Side-chain replacements in a nanobody against a YkgJ family protein

The target was a YkgJ family cysteine cluster protein from Bacillota.

Target sequence: MGDLPCKGCKGLCCGPVPISERELRHIKKHIKKMPAKRRDSLKNQQRFLGTCIFFDEANDCCGIHPVRPAICRAFGHHQNLVCFRKPEAASAKTYYPDEKAVGTLSIDFTWKDFG

Starting nanobody, numbered sequentially along the chain: QVQLVESGGALVQPGGSLRLSCAASGFTFNIFLTRWYRQAPGKEREWVAAILSYGGRTTYEDSVKGRFTISRDDARNTVYLQMNSLKPEDTAVYYCAAWELGYVGGSDRINYSPHWGQGTQVTVSS

This is the structural model for those sequences.
Amino acid sequence: MGDLPCKGCKGLCCGPVPISERELRHIKKHIKKMPAKRRDSLKNQQRFLGTCIFFDEANDCCGIHPVRPAICRAFGHHQNLVCFRKPEAASAKTYYPDEKAVGTLSIDFTWKDFG
Amino acid sequence: QVQLVESGGALVQPGGSLRLSCAASGFTFNIFLTRWYRQAPGKEREWVAAILSYGGRTTYEDSVKGRFTISRDDARNTVYLQMNSLKPEDTAVYYCAAWELGYVGGSDRINYSPHWGQGTQVTVSS
């Protein structure tokens, strides 16, 4: 399994993704446990429209990595979820979500919804 | 099959104008976010402008604000980038990327990463 080249990628493909109610609950719980200084640092970063509200621009990584939605965990490794910086990591398999989405992270749910 | 096709790139003089098009076809679901990027030789790809399908919200990278306007034609599945007051530093290959959103109930499997076009070359030179 190859690592995706996320270091130095300013979140160019880290955009809005569908999330299930279970994933939304997990993210909310994770944010509540986050130290306030860390949470405020992540919340107050400037981001281009459509870039995930949890992308950590200071560290070039997902700011909620342990609770990433399933589609984000699958990203880069399926023919319908290709990373343009390492397209060869994608397999011929198609990603299919297992759970009903309740909305789109970073569009329907923003920092207002997570405190 | 899913395609994004950029067009409208050309050689223009400083101060000139161009309109780029990003035509989408073959998508199963509606496109909800379209972004323009650009990449100059030897540089990383960077954001330029973005538009959401619902609500019509737009945003621009600071260096193009007031000069570039992104718009969409829903009937033609096409997004435009109107570029005015062009400068040599705007020289780049311009790419569009589109996010498809198509969840319907709990079994929707069609929320993809962005689809990319092939790019269109814009050159601003006297």
């Amino acid at each position: 399994m190859g690592d995706l080249p996320c270091k130095g990628c300013k979140g160019l493909c880290c955009g809005p993704v569908p999330i299930s109610e279970r994933e939304l609950r997990h993210i909310k719980k994770h944010i509540k446990k986050m130290p306030a200084k860390r949470r405020d640092s992540l919340k107050n970063q400037q981001r281009f429209l459509g870039t995930c509200i949890f992308f950590d621009e200071a560290n070039d990584c997902c700011g909620i990595h342990p609770v990433r939605p399933a589609i984000c965990r699958a990203f880069g490794h399926h023919q319908n979820l290709v990373c343009f910086r390492k397209p060869e990591a994608a397999s011929a398999k198609t990603y299919y979500p297992d759970e009903k989405a309740v909305g789109t992270l970073s569009i329907d749910f923003t920092w207002k919804d997570f405190g | 099959q899913v395609q994004l096709v950029e067009s409208g790139g050309a050689l223009v003089q400083p101060g000139g104008s161009l309109r780029l098009s990003c035509a989408a076809s073959g998508f199963t679901f509606n496109i909800f976010l379209t972004r323009w990027y650009r990449q100059a030789p030897g540089k990383e790809r960077e954001w330029v402008a973005a538009i959401l399908s619902y609500g019509g919200r737009t945003t621009y990278e600071d260096s193009v604000k007031g000069r570039f306007t992104i718009s969409r034609d829903d009937a033609r599945n096409t997004v435009y980038l109107q570029m005015n007051s062009l400068k040599p530093e705007d020289t780049a290959v311009y790419y569009c990327a589109a996010w498809e959103l198509g969840y319907v109930g709990g079994s929707d499997r069609i929320n993809y990463s962005p689809h990319w076009g092939q790019g269109t070359q814009v050159t601003v030179s006297s």

All structures and effects on binding described here were predicted by computer, not measured in a laboratory.

Trial 1 assessed R35Y, R109K, Y112N and P114L. The binder's Arg35, in CDR1, hydrogen-bonded to target Thr51 and the Leu49 backbone. In CDR3, Arg109 and Tyr112 lay against target Tyr96 and Asn80, while Pro114 had no steady partner. The variant was predicted to underperform the starting design, which remained the incumbent, the best so far. It could not be placed reliably on the target, leaving the cause unclear.

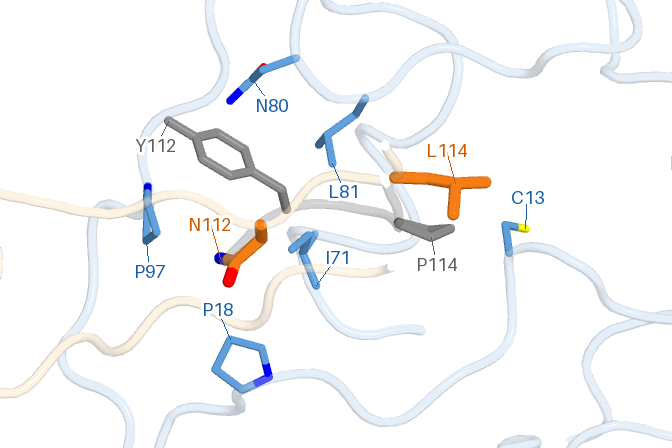
Y112N and P114L near target Cys13, Asn80 and Leu81, with old side chains gray, new ones orange and target residues blue. These views use one predicted model apiece and draw its polar contacts as dashes; the text goes by what most predictions agree on, which may be fewer bonds.

Trial 2 combined F32L in CDR1 with Y54R in CDR2. Phe32 rested on target Pro16 and Ile107, and Tyr54 made no lasting contact. The pair strengthened predicted binding and was carried forward. Leu32 kept both contacts, and Arg54 just reached target Asp108. Charge attraction or a better fit of the smaller leucine may have helped, but neither replacement was tested alone.

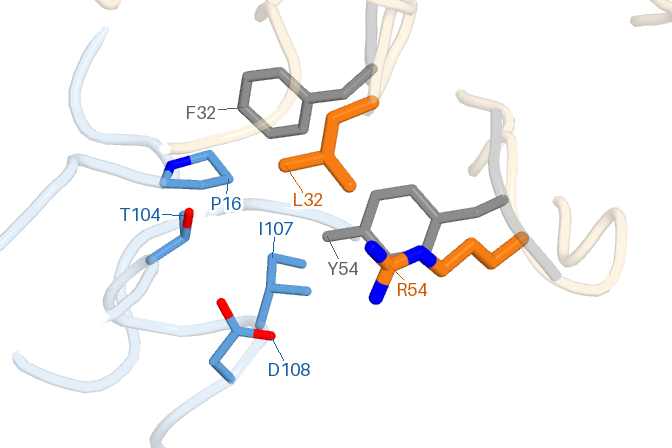
F32L and Y54R beside target Pro16, Ile107 and Asp108.

Trial 3 made L33D, I51Y, Y103D and N111R. Leu33 covered target Pro16 and Gly50, Ile51 grazed target Leu49, Tyr103 met target Ala101, and Asn111 had no regular partner. Modelled binding deteriorated sharply versus the incumbent. No dependable pose emerged, although burying an aspartate against the nonpolar proline ring was one plausible cost.

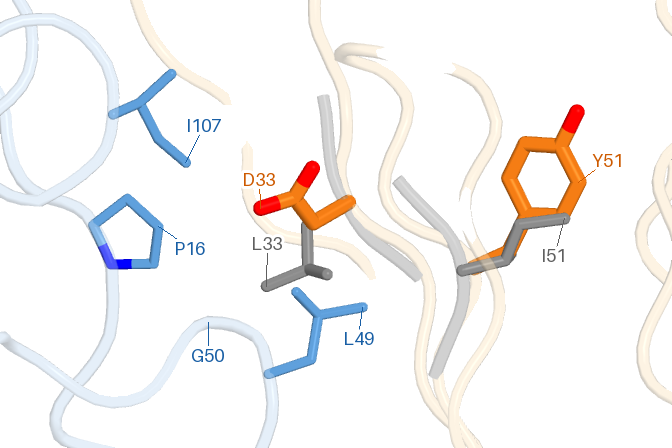
L33D and I51Y, overlaid on the earlier design's pose, near target Pro16, Leu49 and Gly50.

Trial 4 assessed L33N, R35W, A50M and T59L. Leu33 lay on target Pro16 and Gly50, and Arg35 bonded to target Thr51 and the Leu12 and Leu49 backbones. In CDR2, Ala50 and Thr59 pressed on that same Leu49. The binder was predicted to fall far below the incumbent, and its placement was uncertain. Three larger side chains may have crowded one target loop while arginine's hydrogen bonds were lost.

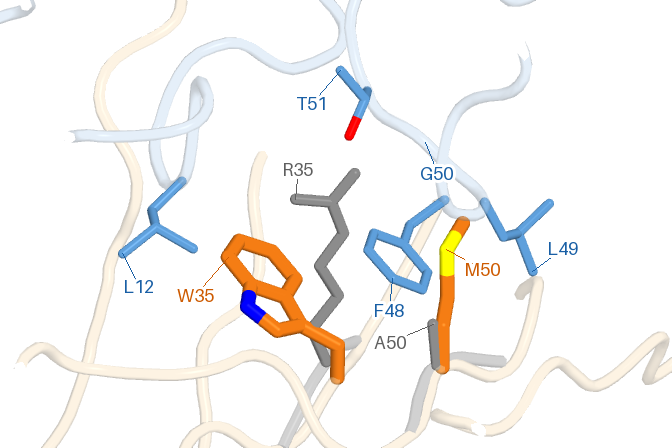
R35W and A50M, overlaid on the earlier design's pose, near target Leu12, Phe48, Leu49 and Thr51.

Trial 5 introduced I51T, Y103W, Y112E and P114A. Ile51 and Tyr112 brushed target Leu49 and Asn80, while Tyr103 and Pro114 rested on target Ala101 and Cys13. The set greatly weakened predicted binding. Ala114 lost the cysteine contact, although Glu112 settled against target Asn80 and binder Arg54 reached target Ile107. Reduced packing at 114 and an unpaired charge at 112 were possible causes.

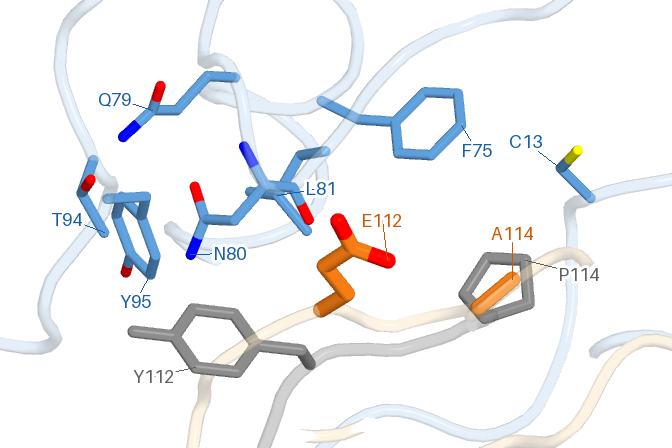
Y112E and P114A near target Cys13, Phe75, Asn80 and Leu81.

Trial 6 made L32I, L52S, Y103G and S113T. Leu32 touched target Pro16 and Ile107, Leu52 bridged target Leu49 and Ile107, Tyr103 met target Ala101, and Ser113 grazed target Leu81. Computed binding deteriorated versus the incumbent. Thr113 sat more firmly on its partner, but Ile32 lost the proline, Ser52 kept only a faint contact with target Leu49, and Gly103 had none. Thinner hydrophobic coverage probably outweighed the gains.

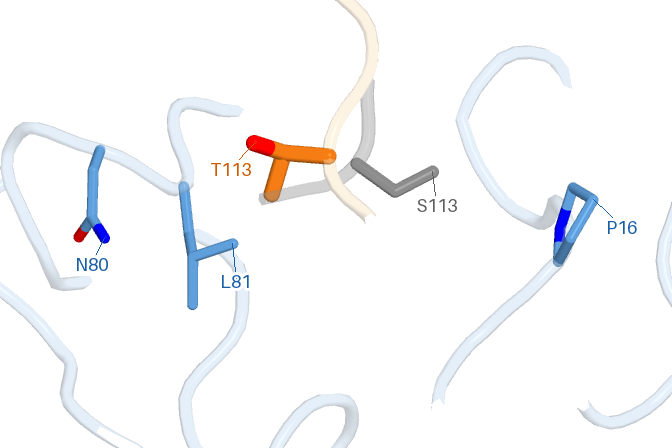
S113T near target Pro16, Asn80 and Leu81.

Trial 7 assessed Y103R with S113T, again altering the residues facing target Ala101 and Leu81. The binder was predicted to perform like the incumbent, which stayed. Arg103 found no stable partner, and Thr113 again packed against target Leu81. Since these contact changes were tolerated, the previous loss more likely arose at binder position 32 or 52, or from glycine's flexibility.

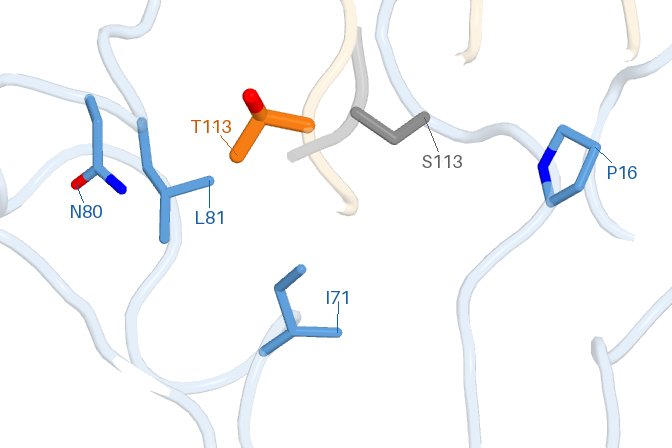
S113T beside target Ile71, Asn80 and Leu81.

Trial 8 paired R35K with G102E. Arg35 bonded to target Leu12, Leu49 and Thr51, whereas Gly102 in CDR3 had no consistent contact. The pair weakened predicted binding. Lys35 bonded to the target's Gly50 backbone instead, and Glu102 found no partner. Positive charge alone seemed insufficient, perhaps because lysine's amine cannot span separated acceptors as arginine's broad guanidinium group can, though the glutamate may also have contributed.

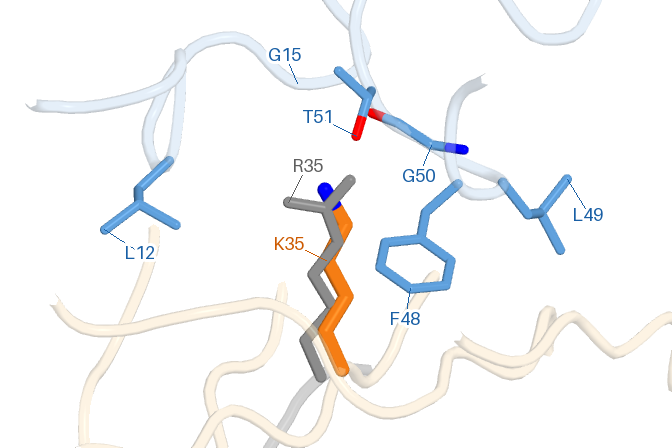
R35K among target Leu12, Leu49, Gly50 and Thr51.

Trial 9 made I110Y and Y112F in CDR3. Ile110 leaned on target Pro97, and Tyr112 lightly touched target Asn80. Modelled binding held steady versus the incumbent, and neither replacement was kept. Tyr110 moved to target Pro18, while Phe112 nestled among target Ile71, Leu81, Tyr95 and Pro97. The contacts did not explain why this extra packing brought no benefit.

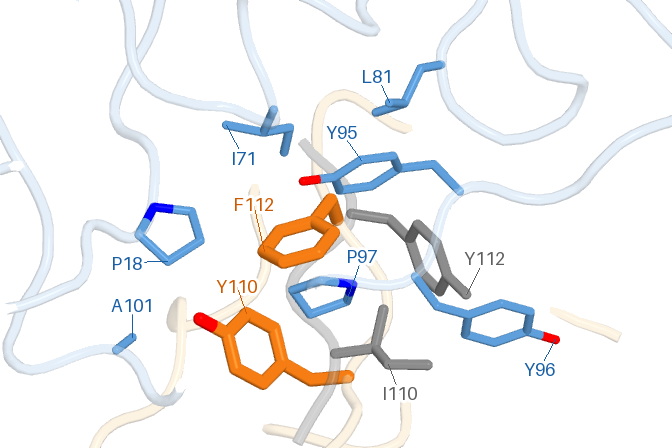
I110Y and Y112F near target Pro18, Ile71, Leu81 and Pro97.

Trial 10 assessed S113P alone, at a serine that skimmed target Leu81. The binder was predicted to match the incumbent, so serine stayed. Proline made the same marginal contact, suggesting that little depended on this side chain.

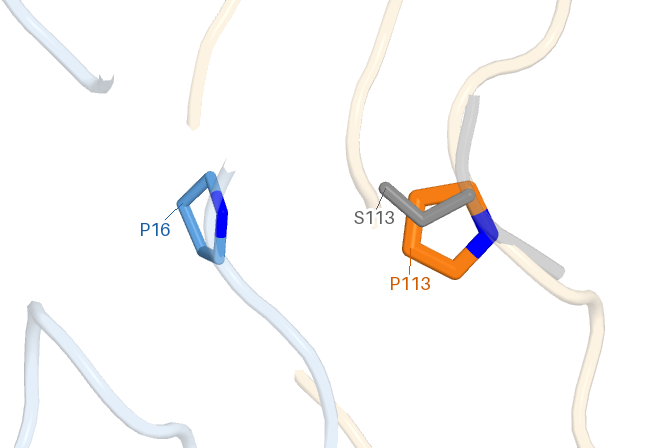
S113P with target Pro16.

Trial 11 isolated P114L, replacing a CDR3 proline that rested on target Cys13. The replacement strengthened predicted binding and entered the incumbent. Leu114 kept that contact, reached target Phe75 and formed a backbone-to-backbone hydrogen bond with target Asn80. Binder Ile110 also gained target Pro18. Leucine offers a longer nonpolar reach, a freer backbone and the amide hydrogen that proline lacks, any of which could have helped. Its companions in trial 1 had apparently masked the benefit.

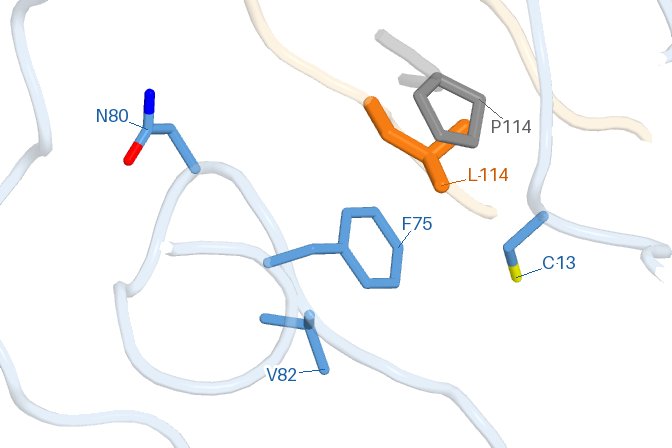
P114L beside target Cys13, Phe75 and Asn80.

Trial 12 made only R35W. In the new incumbent, Arg35 bonded to target Thr51 and the Leu12 backbone and lay against target Phe48. Computed binding deteriorated. Trp35 merely brushed target Leu12 and Phe48, the binder's framework Tyr37 lost its bond and packing with that leucine, and binder Ala50 left target Leu49. The rigid ring probably both removed arginine's polar network and dislodged its neighbours.

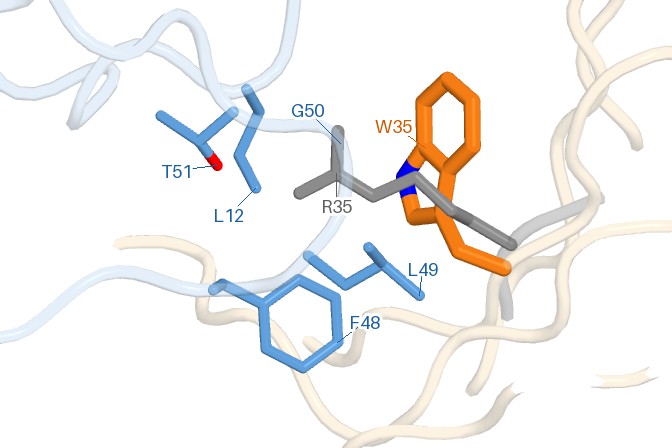
R35W among target Leu12, Phe48, Leu49 and Thr51.

Trial 13 assessed R57F in CDR2, where arginine grazed target Leu49. The binder was predicted to perform like the incumbent, which was retained. Phe57 touched the leucine just as lightly, so it probably lay too far out for hydrophobicity to pay.

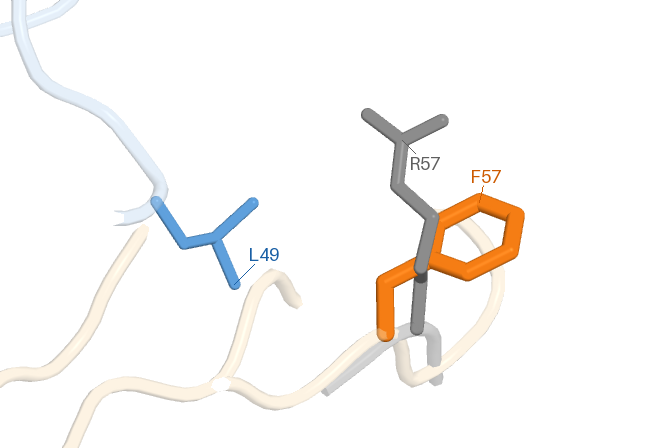
R57F near target Leu49.

Trial 14 combined L32W, R35Y, D108T and I110M. Leu32 covered target Pro16 and Ile107, and Arg35 engaged target Leu12, Phe48 and Thr51. The binder's Asp108 met target Lys100, and its Ile110 touched target Pro18, Pro97 and Ala101. The set greatly weakened predicted binding. Trp32 lost its proline contact, Tyr35 kept only the backbone bond, and Met110 kept only target Pro18. Thr108 stayed by the lysine without a complementary charge. Binder Tyr37 and Ala50 lost the same contacts as in trial 12, again suggesting disruption by an aromatic ring at 35.

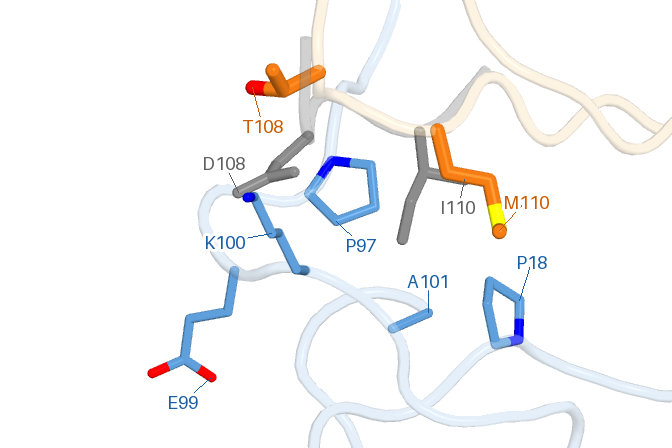
I110M and D108T near target Pro18, Pro97 and Lys100.

Trial 15 made Y103P, R109L, I110E and Y112L, all in CDR3. Tyr103 grazed target Ala101, Arg109 lay on target Tyr96, and Ile110 touched target Pro18, Pro97 and Ala101. Tyr112 by now contacted target Pro16, Val17, Pro18, Ile71, Asn80 and Leu81. Modelled binding improved over the incumbent, and all four were kept. Leu109 lay along target Pro97 through Lys100, and binder Asp108 formed a salt bridge with that lysine. Leu112 retained target Pro18 and Ile71 and its backbone bond to target Asn80, while Pro103 and Glu110 made little or no contact. Removing a positive charge near the lysine may have helped the loop settle, but no replacement could be credited alone.

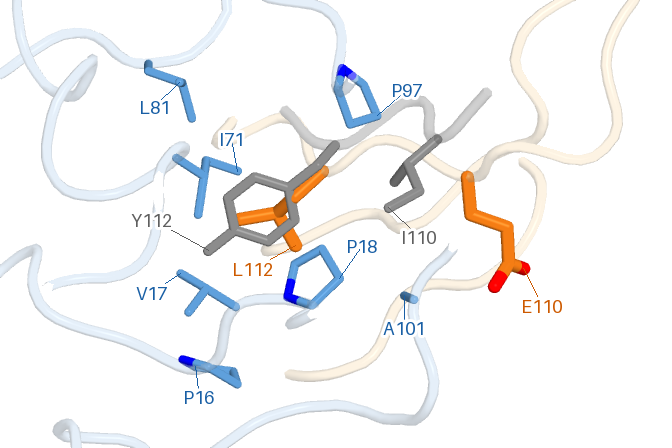
Y112L and I110E near target Pro18, Ile71 and Pro97.

Trial 16 assessed I51V, T58I, L112W and L114H. Ile51 and Thr58 skimmed target Leu49, Leu112 sat on target Pro18 and Ile71, and Leu114 covered target Cys13 and Phe75. The binder was predicted to underperform the incumbent by a wide margin. The CDR2 contacts stayed light, but Trp112 lost the backbone bond to target Asn80 and His114 lost target Phe75. Excess bulk at 112 and polarity at 114 were the likelier causes.

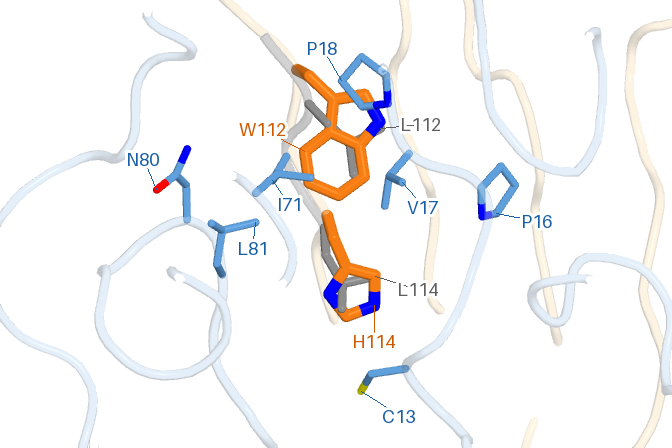
L112W and L114H near target Cys13, Pro18, Ile71 and Asn80.

The best design came from trial 15 and carried F32L, Y54R, Y103P, R109L, I110E, Y112L and P114L. Its predicted binding was far better than that of the start, with a confidently modelled interface.

Final sequence: QVQLVESGGALVQPGGSLRLSCAASGFTFNILLTRWYRQAPGKEREWVAAILSRGGRTTYEDSVKGRFTISRDDARNTVYLQMNSLKPEDTAVYYCAAWELGPVGGSDLENLSLHWGQGTQVTVSS

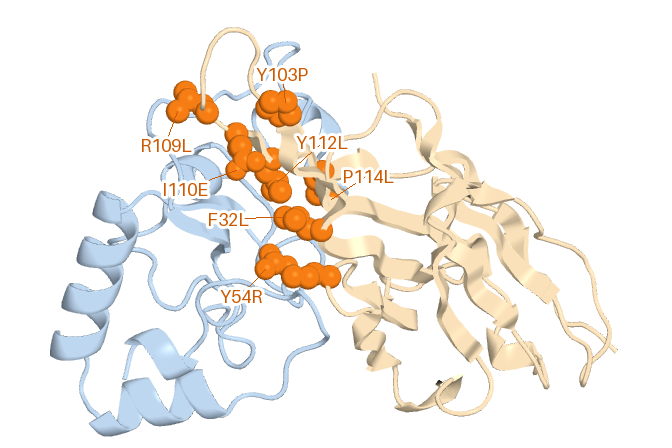
The final complex, with the target pale blue, the binder pale orange and side chains that differ from the start as orange spheres.

The predictions most clearly favored two binder residues, each supported by a single replacement: Arg35, bonding to target Thr51 and nearby backbone, and Leu114, covering target Cys13 and Phe75 while pairing its backbone with target Asn80. Around them, framework Tyr37, Trp47 and Trp116 supplied aromatic surfaces for target Leu12, Cys13, Phe48 and Phe84.

Grouped replacements gave weaker support for leucines at binder positions 32, 33 and 52 over target Pro16, Leu49 and Ile107, and for compact residues at 50 and 59. They also favored Leu109 and Leu112 in CDR3, with binder Arg54 and Asp108 opposite target Asp108 and Lys100, respectively. Binder positions 57, 103 and 113 tolerated some change. The predictions argued against aromatics or lysine at 35 and, less certainly, against polar residues at 33, 52, 112 or 114 and tryptophan at 32 or 112.